# Fitting a minibinder to a helical face of a DUF2115 protein

How does a small protein cover an oily patch that is bordered by charges? On this DUF2115 family protein from Methanobrevibacter, helices present Val37, Tyr38, Met41, Leu42, Val67 and Ile71, with Arg48, Asp60, Glu64 and several lysines nearby. A binder has to shield the nonpolar surface from water while accommodating those charges.

Target sequence: MIDEAIFQDLKDLNHNEKISKKQLLHILKKYGKNISVYDLMLAAASMRKGVEFVQEEYQDQFVEPYVKVFILSVKELLDVDFEIEGSIDKGLFEKGLINLEYGYNKGIEDDGLDPNFRLIIAITSLYVTFIKEEPMHPVGSLFPGNLEVYEENGIFYCPVKDAQKDNINALCMFCLAEQTPNIHT

Starting 70-residue minibinder: MSRIRRALRRLARREGEDPERVLEKLESGRIGDSEFDIDELPEEYEEEIEADPDHPLAVAFRILAEIAAR

All structures and outcomes here came from computation, and none was measured in the laboratory. Each candidate carried mutations in the binder and was compared with the parent, the best design up to that point.

## Helix 3 and its flanking loops

The first candidate, p.Leu41Trp + p.Tyr45Trp + p.Asp54Asn, came out ahead in the prediction. Binder Leu41 had packed against target Tyr38, Met41 and Leu42, and tryptophan traded Leu42 for Val37. At binder position 45, tyrosine had rested on target Ala45, whereas tryptophan lay across Tyr38, Met41 and Leu42. Binder Asn54 replaced a negative charge near target Glu64 and hydrogen-bonded to target Asp60. Broader nonpolar coverage and reduced repulsion could both have contributed. All three mutations entered the new parent.

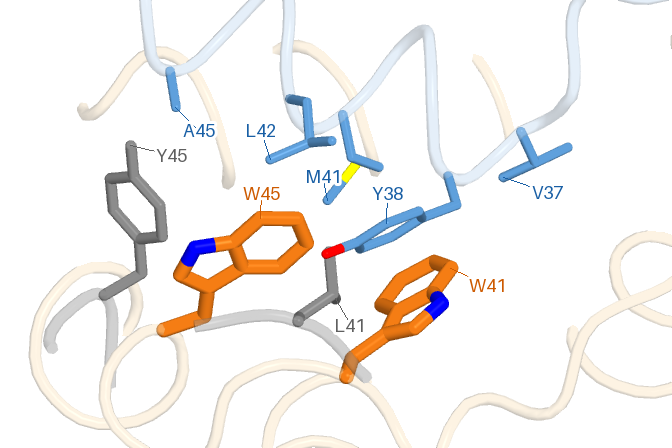
Binder p.Leu41Trp + p.Tyr45Trp beside target Val37, Tyr38, Met41, Leu42 and Ala45, with old side chains gray, new ones orange and target residues blue. Throughout, dashed lines are the polar contacts of just the one model drawn; the text counts only contacts that most of the models share.

With p.Trp45Phe, the modelled interface deteriorated sharply. Tryptophan had spanned target Tyr38, Met41 and Leu42, but the variant could not be placed reliably. The smaller ring may have covered too little, although size is an incomplete explanation, since the starting design docked with tyrosine here.

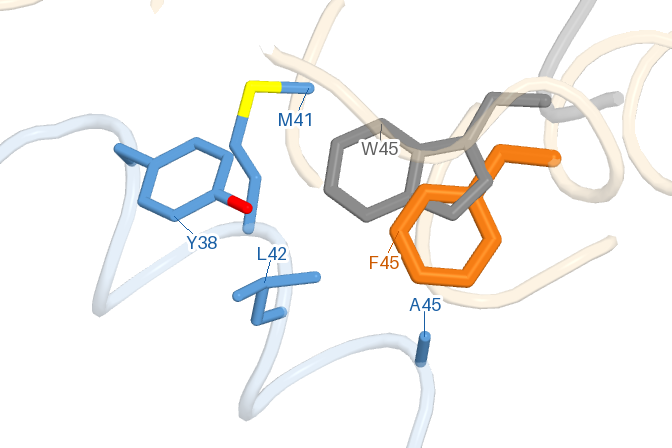
Binder p.Trp45Phe with target Tyr38, Met41, Leu42 and Ala45.

## Helix 4

The mutation p.Leu57Ile left the prediction essentially unchanged. Both isomers packed against target Met41 and Ala45, suggesting that the site tolerated a shifted branch point. The parent kept leucine.

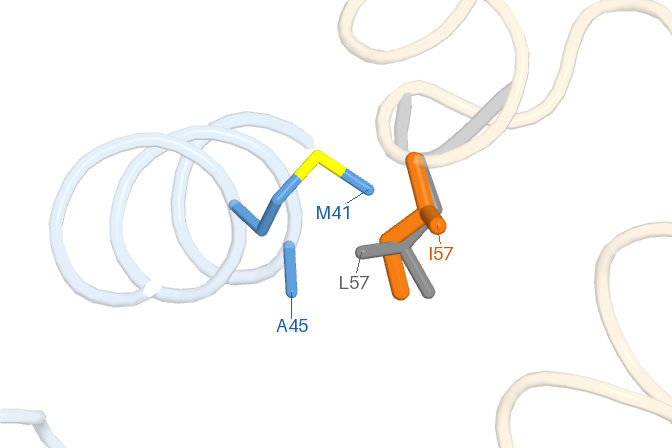
Binder p.Leu57Ile with target Met41 and Ala45.

Next, p.Ile63Thr was computed to be about neutral. Isoleucine had touched target Val67, Lys68 and Ile71, while threonine met Ile71 and Leu72. This position evidently had room for a smaller, partly polar residue, but the parent stayed as it was.

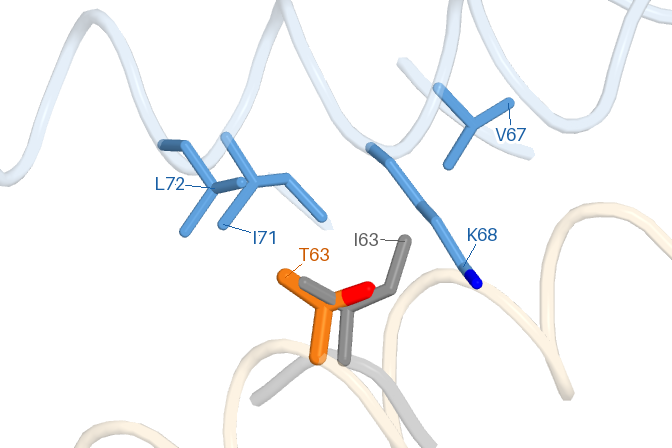
Binder p.Ile63Thr with target Val67, Lys68, Ile71 and Leu72.

One residue along, p.Leu64Gln was expected to hurt badly. Leucine had sat against target Met41 and Ile71, and glutamine left the model without a dependable docking arrangement. An amide pays to shed its water, and these nonpolar neighbors probably offered little hydrogen bonding in return.

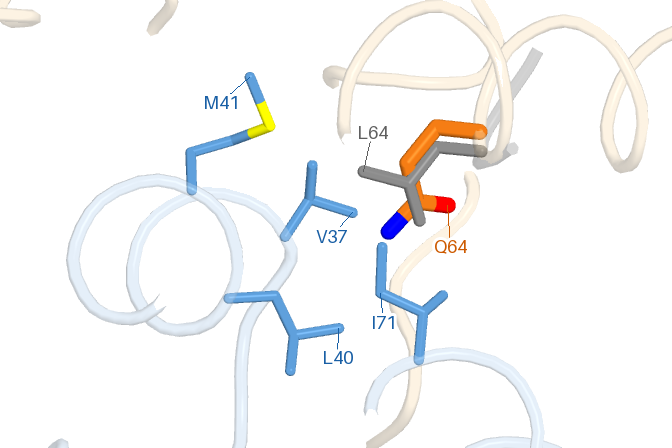
Binder p.Leu64Gln with target Val37, Leu40, Met41 and Ile71.

## The long loop and neighboring helix positions

The reversion p.Trp41Leu came out behind in the prediction. Leucine retained target Tyr38 and Met41 but no longer reached Val37. Binder Trp45 also shifted, losing target Tyr38 and gaining Ala45. This single change supported a contribution from binder Trp41 itself, perhaps through both its reach and its positioning of the other tryptophan.

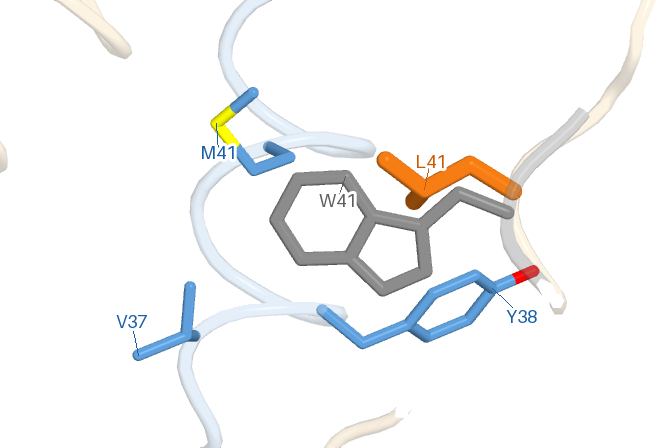
Binder p.Trp41Leu with target Val37, Tyr38 and Met41.

The combination p.Phe36Ile + p.Pro56Tyr + p.Ala60Leu was computed to be strongly unfavorable, and no trustworthy complex emerged. In the parent, binder Phe36 touched target Val37, binder Pro56 nestled against target Ala44, Arg48 and Val63, and binder Ala60 grazed target Met41, Ala44, Val67 and Ile71. Larger residues at 56 and 60 may have crowded the target's helices, though no single mutation could be blamed.

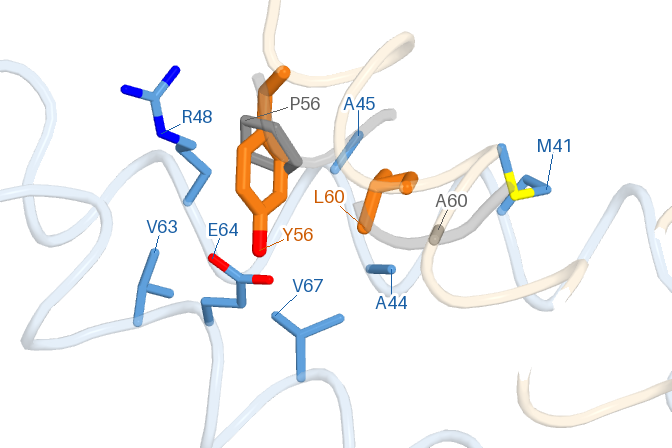
Binder p.Pro56Tyr + p.Ala60Leu with target Met41, Ala44, Ala45, Arg48, Val63, Glu64 and Val67.

With p.Phe36Val, the modelled interface improved greatly. Phenylalanine had packed against target Val37, whereas valine only brushed Ser36, Val37 and Tyr38. Those contacts did not explain the gain. Possibly removing a bulky ring let the loop settle more comfortably beside binder Trp41. This candidate became the parent.

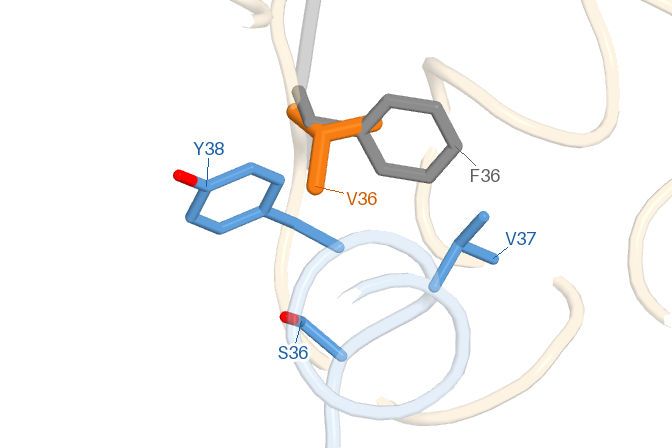
Binder p.Phe36Val with target Ser36, Val37 and Tyr38.

The candidate p.Ile31Arg + p.Ser34Ala + p.Ala60Met fell far behind in the prediction, with its placement on the target uncertain. It put a charge where binder Ile31 had met target Val37, removed the hydroxyl beside target Ser36, and lengthened binder residue 60 near target Met41 and Val67. Crowding at 60 was again plausible, but the other mutations might have been responsible.

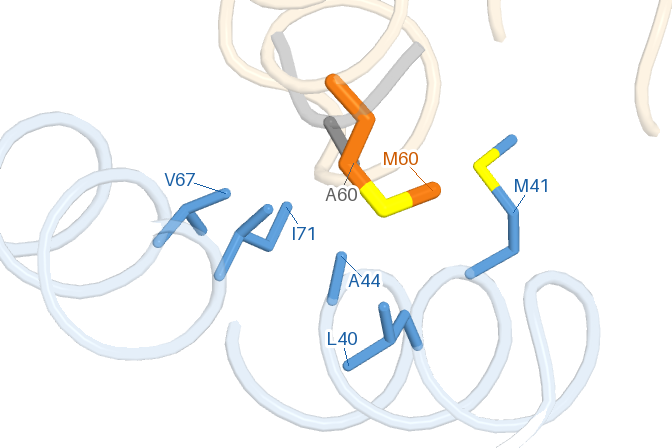
Binder p.Ala60Met, laid onto the parent's pose, with target Leu40, Met41, Ala44, Val67 and Ile71.

For p.Val36Phe + p.Trp41Ile + p.Trp45Tyr, the computed effect was highly unfavorable. The restored binder Phe36 packed against target Val37, Tyr38 and Met41, much more closely than valine had. However, binder Ile41 lost target Val37, and binder Tyr45 exchanged target Tyr38 and Met41 for Ala45 while keeping Leu42. Extra contact from the phenylalanine evidently did not make up for the changes as a whole.

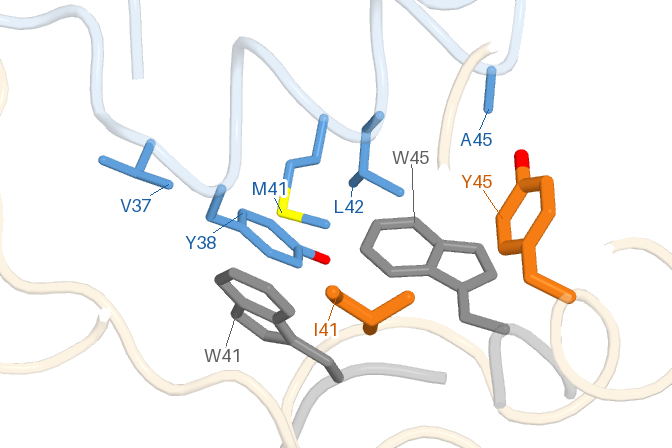
Binder p.Trp41Ile + p.Trp45Tyr with target Val37, Tyr38, Met41, Leu42 and Ala45.

## Around target Met41 and the edge of the patch

The mutation p.Phe61Leu was expected to hurt severely. Both side chains packed against target Met41, so the contacts alone did not account for the loss. The flat, larger ring may have fitted the methionine better or supported the binder's own core.

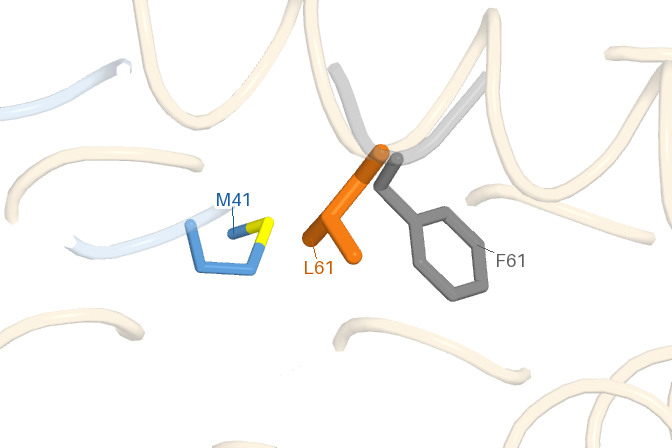
Binder p.Phe61Leu with target Met41.

The set p.Ile31Leu + p.Ser34Gln + p.Glu48Ile finished level with the parent in the prediction. Binder Leu31 kept target Val37 and added Lys75. Binder Gln34 stayed against target Ser36 and formed a hydrogen bond to Asn34, while binder position 48 had no consistent target contact before or after. An exposed hydrogen bond competes with water, which may be why it brought no net benefit. None of these mutations was kept.

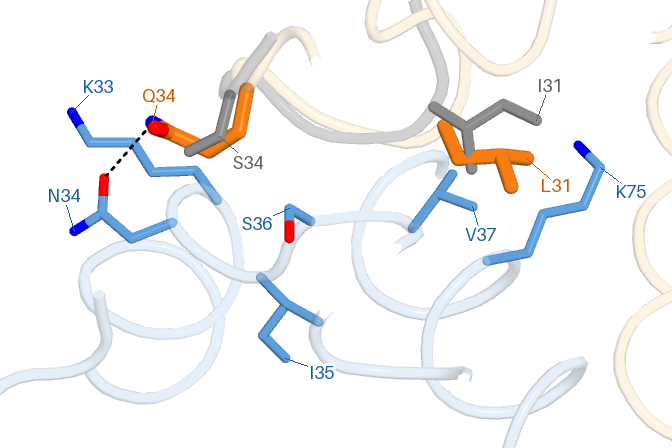
Binder p.Ser34Gln + p.Ile31Leu with target Lys33, Asn34, Ile35, Ser36, Val37 and Lys75.

With p.Ile31Leu + p.Leu57Val + p.Ala58Thr, the modelled interface deteriorated. Binder Leu31 again added target Lys75, binder Val57 retained target Met41 and Ala45, and binder residue 58 made no lasting contact either way. The cause was not apparent from the contacts. Valine and threonine both branch at the beta carbon and favor helices less than the residues they replaced, so together they may have unsettled helix 4.

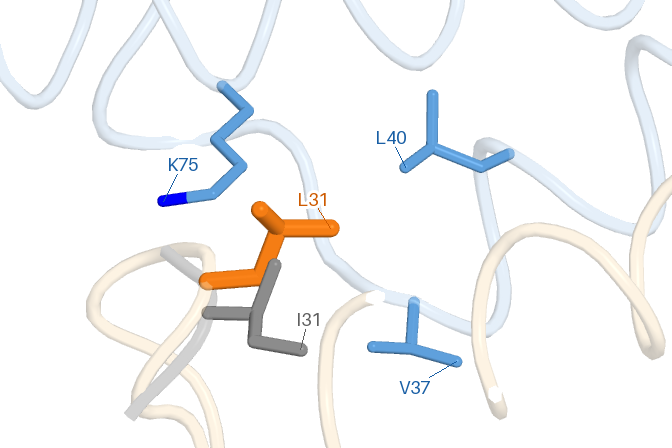
Binder p.Ile31Leu with target Val37, Leu40 and Lys75.

On its own, p.Ser34Gln made no appreciable computed difference. Glutamine preserved serine's contact with target Ser36 and also touched Asn34, this time without a hydrogen bond. The position seemed accommodating, and the parent retained serine.

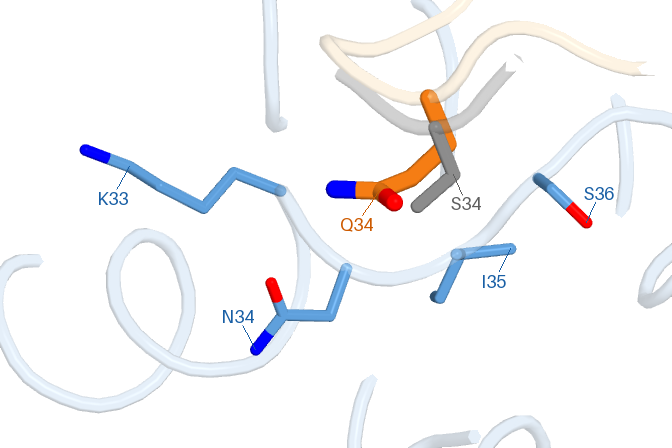
Binder p.Ser34Gln with target Lys33, Asn34, Ile35 and Ser36.

The candidate p.Asp33Glu + p.Phe61Asn + p.Leu64His came out far behind, and the prediction gave no reliable orientation. Binder Asp33 had bonded to target Lys33 through its backbone, something glutamate could in principle preserve. The likelier trouble was making binder positions 61 and 64 polar, where they had covered target Met41 and Ile71.

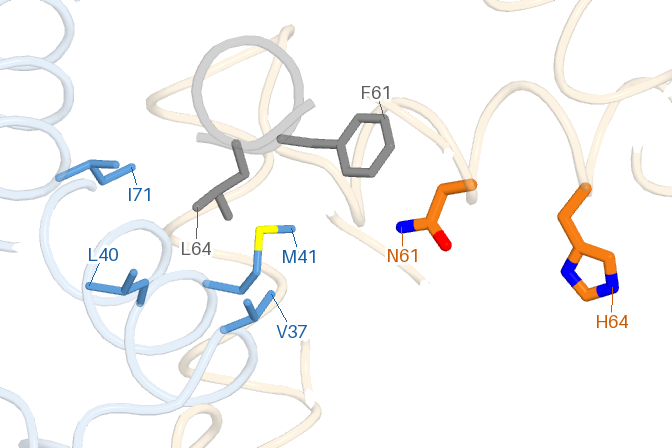
Binder p.Leu64His + p.Phe61Asn, laid onto the parent's pose, with target Val37, Leu40, Met41 and Ile71.

The combination p.Phe61Met + p.Leu64Gln + p.Arg70Ile was computed to be very unfavorable and yielded no credible docked structure. Binder Arg70 had made no persistent target contact, but the other mutations replaced the ring against target Met41 and the leucine against Met41 and Ile71. Glutamine at 64 had already been damaging alone in an earlier parent, so it may have sufficed here.

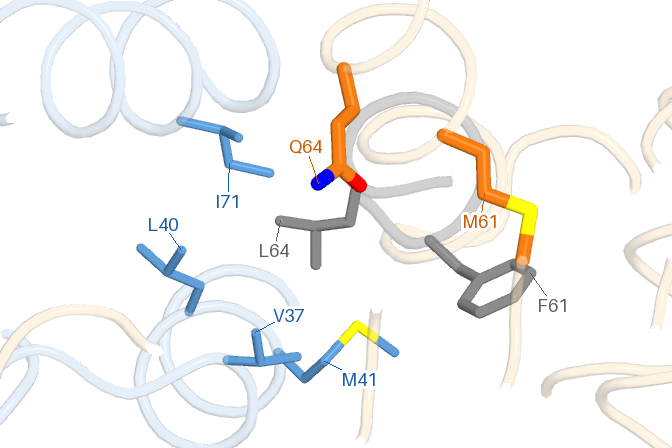
Binder p.Leu64Gln + p.Phe61Met, laid onto the parent's pose, with target Val37, Leu40, Met41 and Ile71.

## The interface as a whole

The best design carried p.Phe36Val + p.Leu41Trp + p.Tyr45Trp + p.Asp54Asn. It came out far ahead of the start in the prediction, with a confidently modelled interface.

Final sequence: MSRIRRALRRLARREGEDPERVLEKLESGRIGDSEVDIDEWPEEWEEEIEADPNHPLAVAFRILAEIAAR

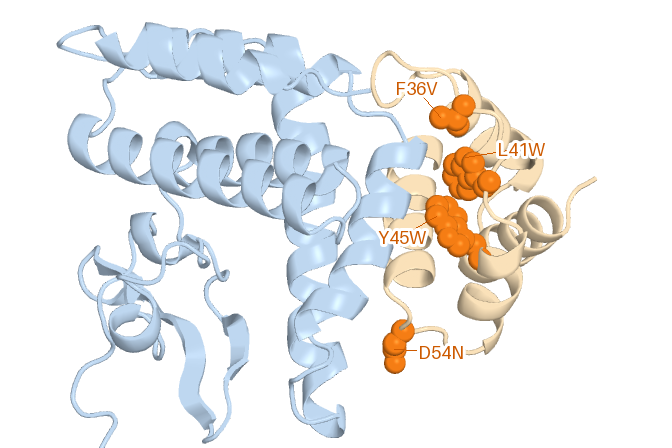
The final complex, with the target pale blue, the binder pale orange and side chains that differ from the start as orange spheres.

The predictions favor nonpolar coverage centered on target Met41. Tryptophans at binder positions 41 and 45 spanned target Val37, Tyr38, Met41 and Leu42, while binder Phe61 and Leu64 met Met41 from helix 4. Beside that cluster, binder position 36 did much better with valine than with phenylalanine. Binder position 57 accepted leucine or isoleucine, 63 tolerated threonine, and 34 took serine or glutamine.

At the charged border, binder Asp52 kept a salt bridge to target Arg48. Neutral binder Asn54 avoided a like charge near target Glu64, although it was never tested alone and its hydrogen bond was absent from the final model.

The predictions argue against shrinking either tryptophan, replacing the ring at binder position 61, or putting a polar side chain at 64. Enlarging binder Pro56 or Ala60 also looks risky, though that evidence came only from combined mutations.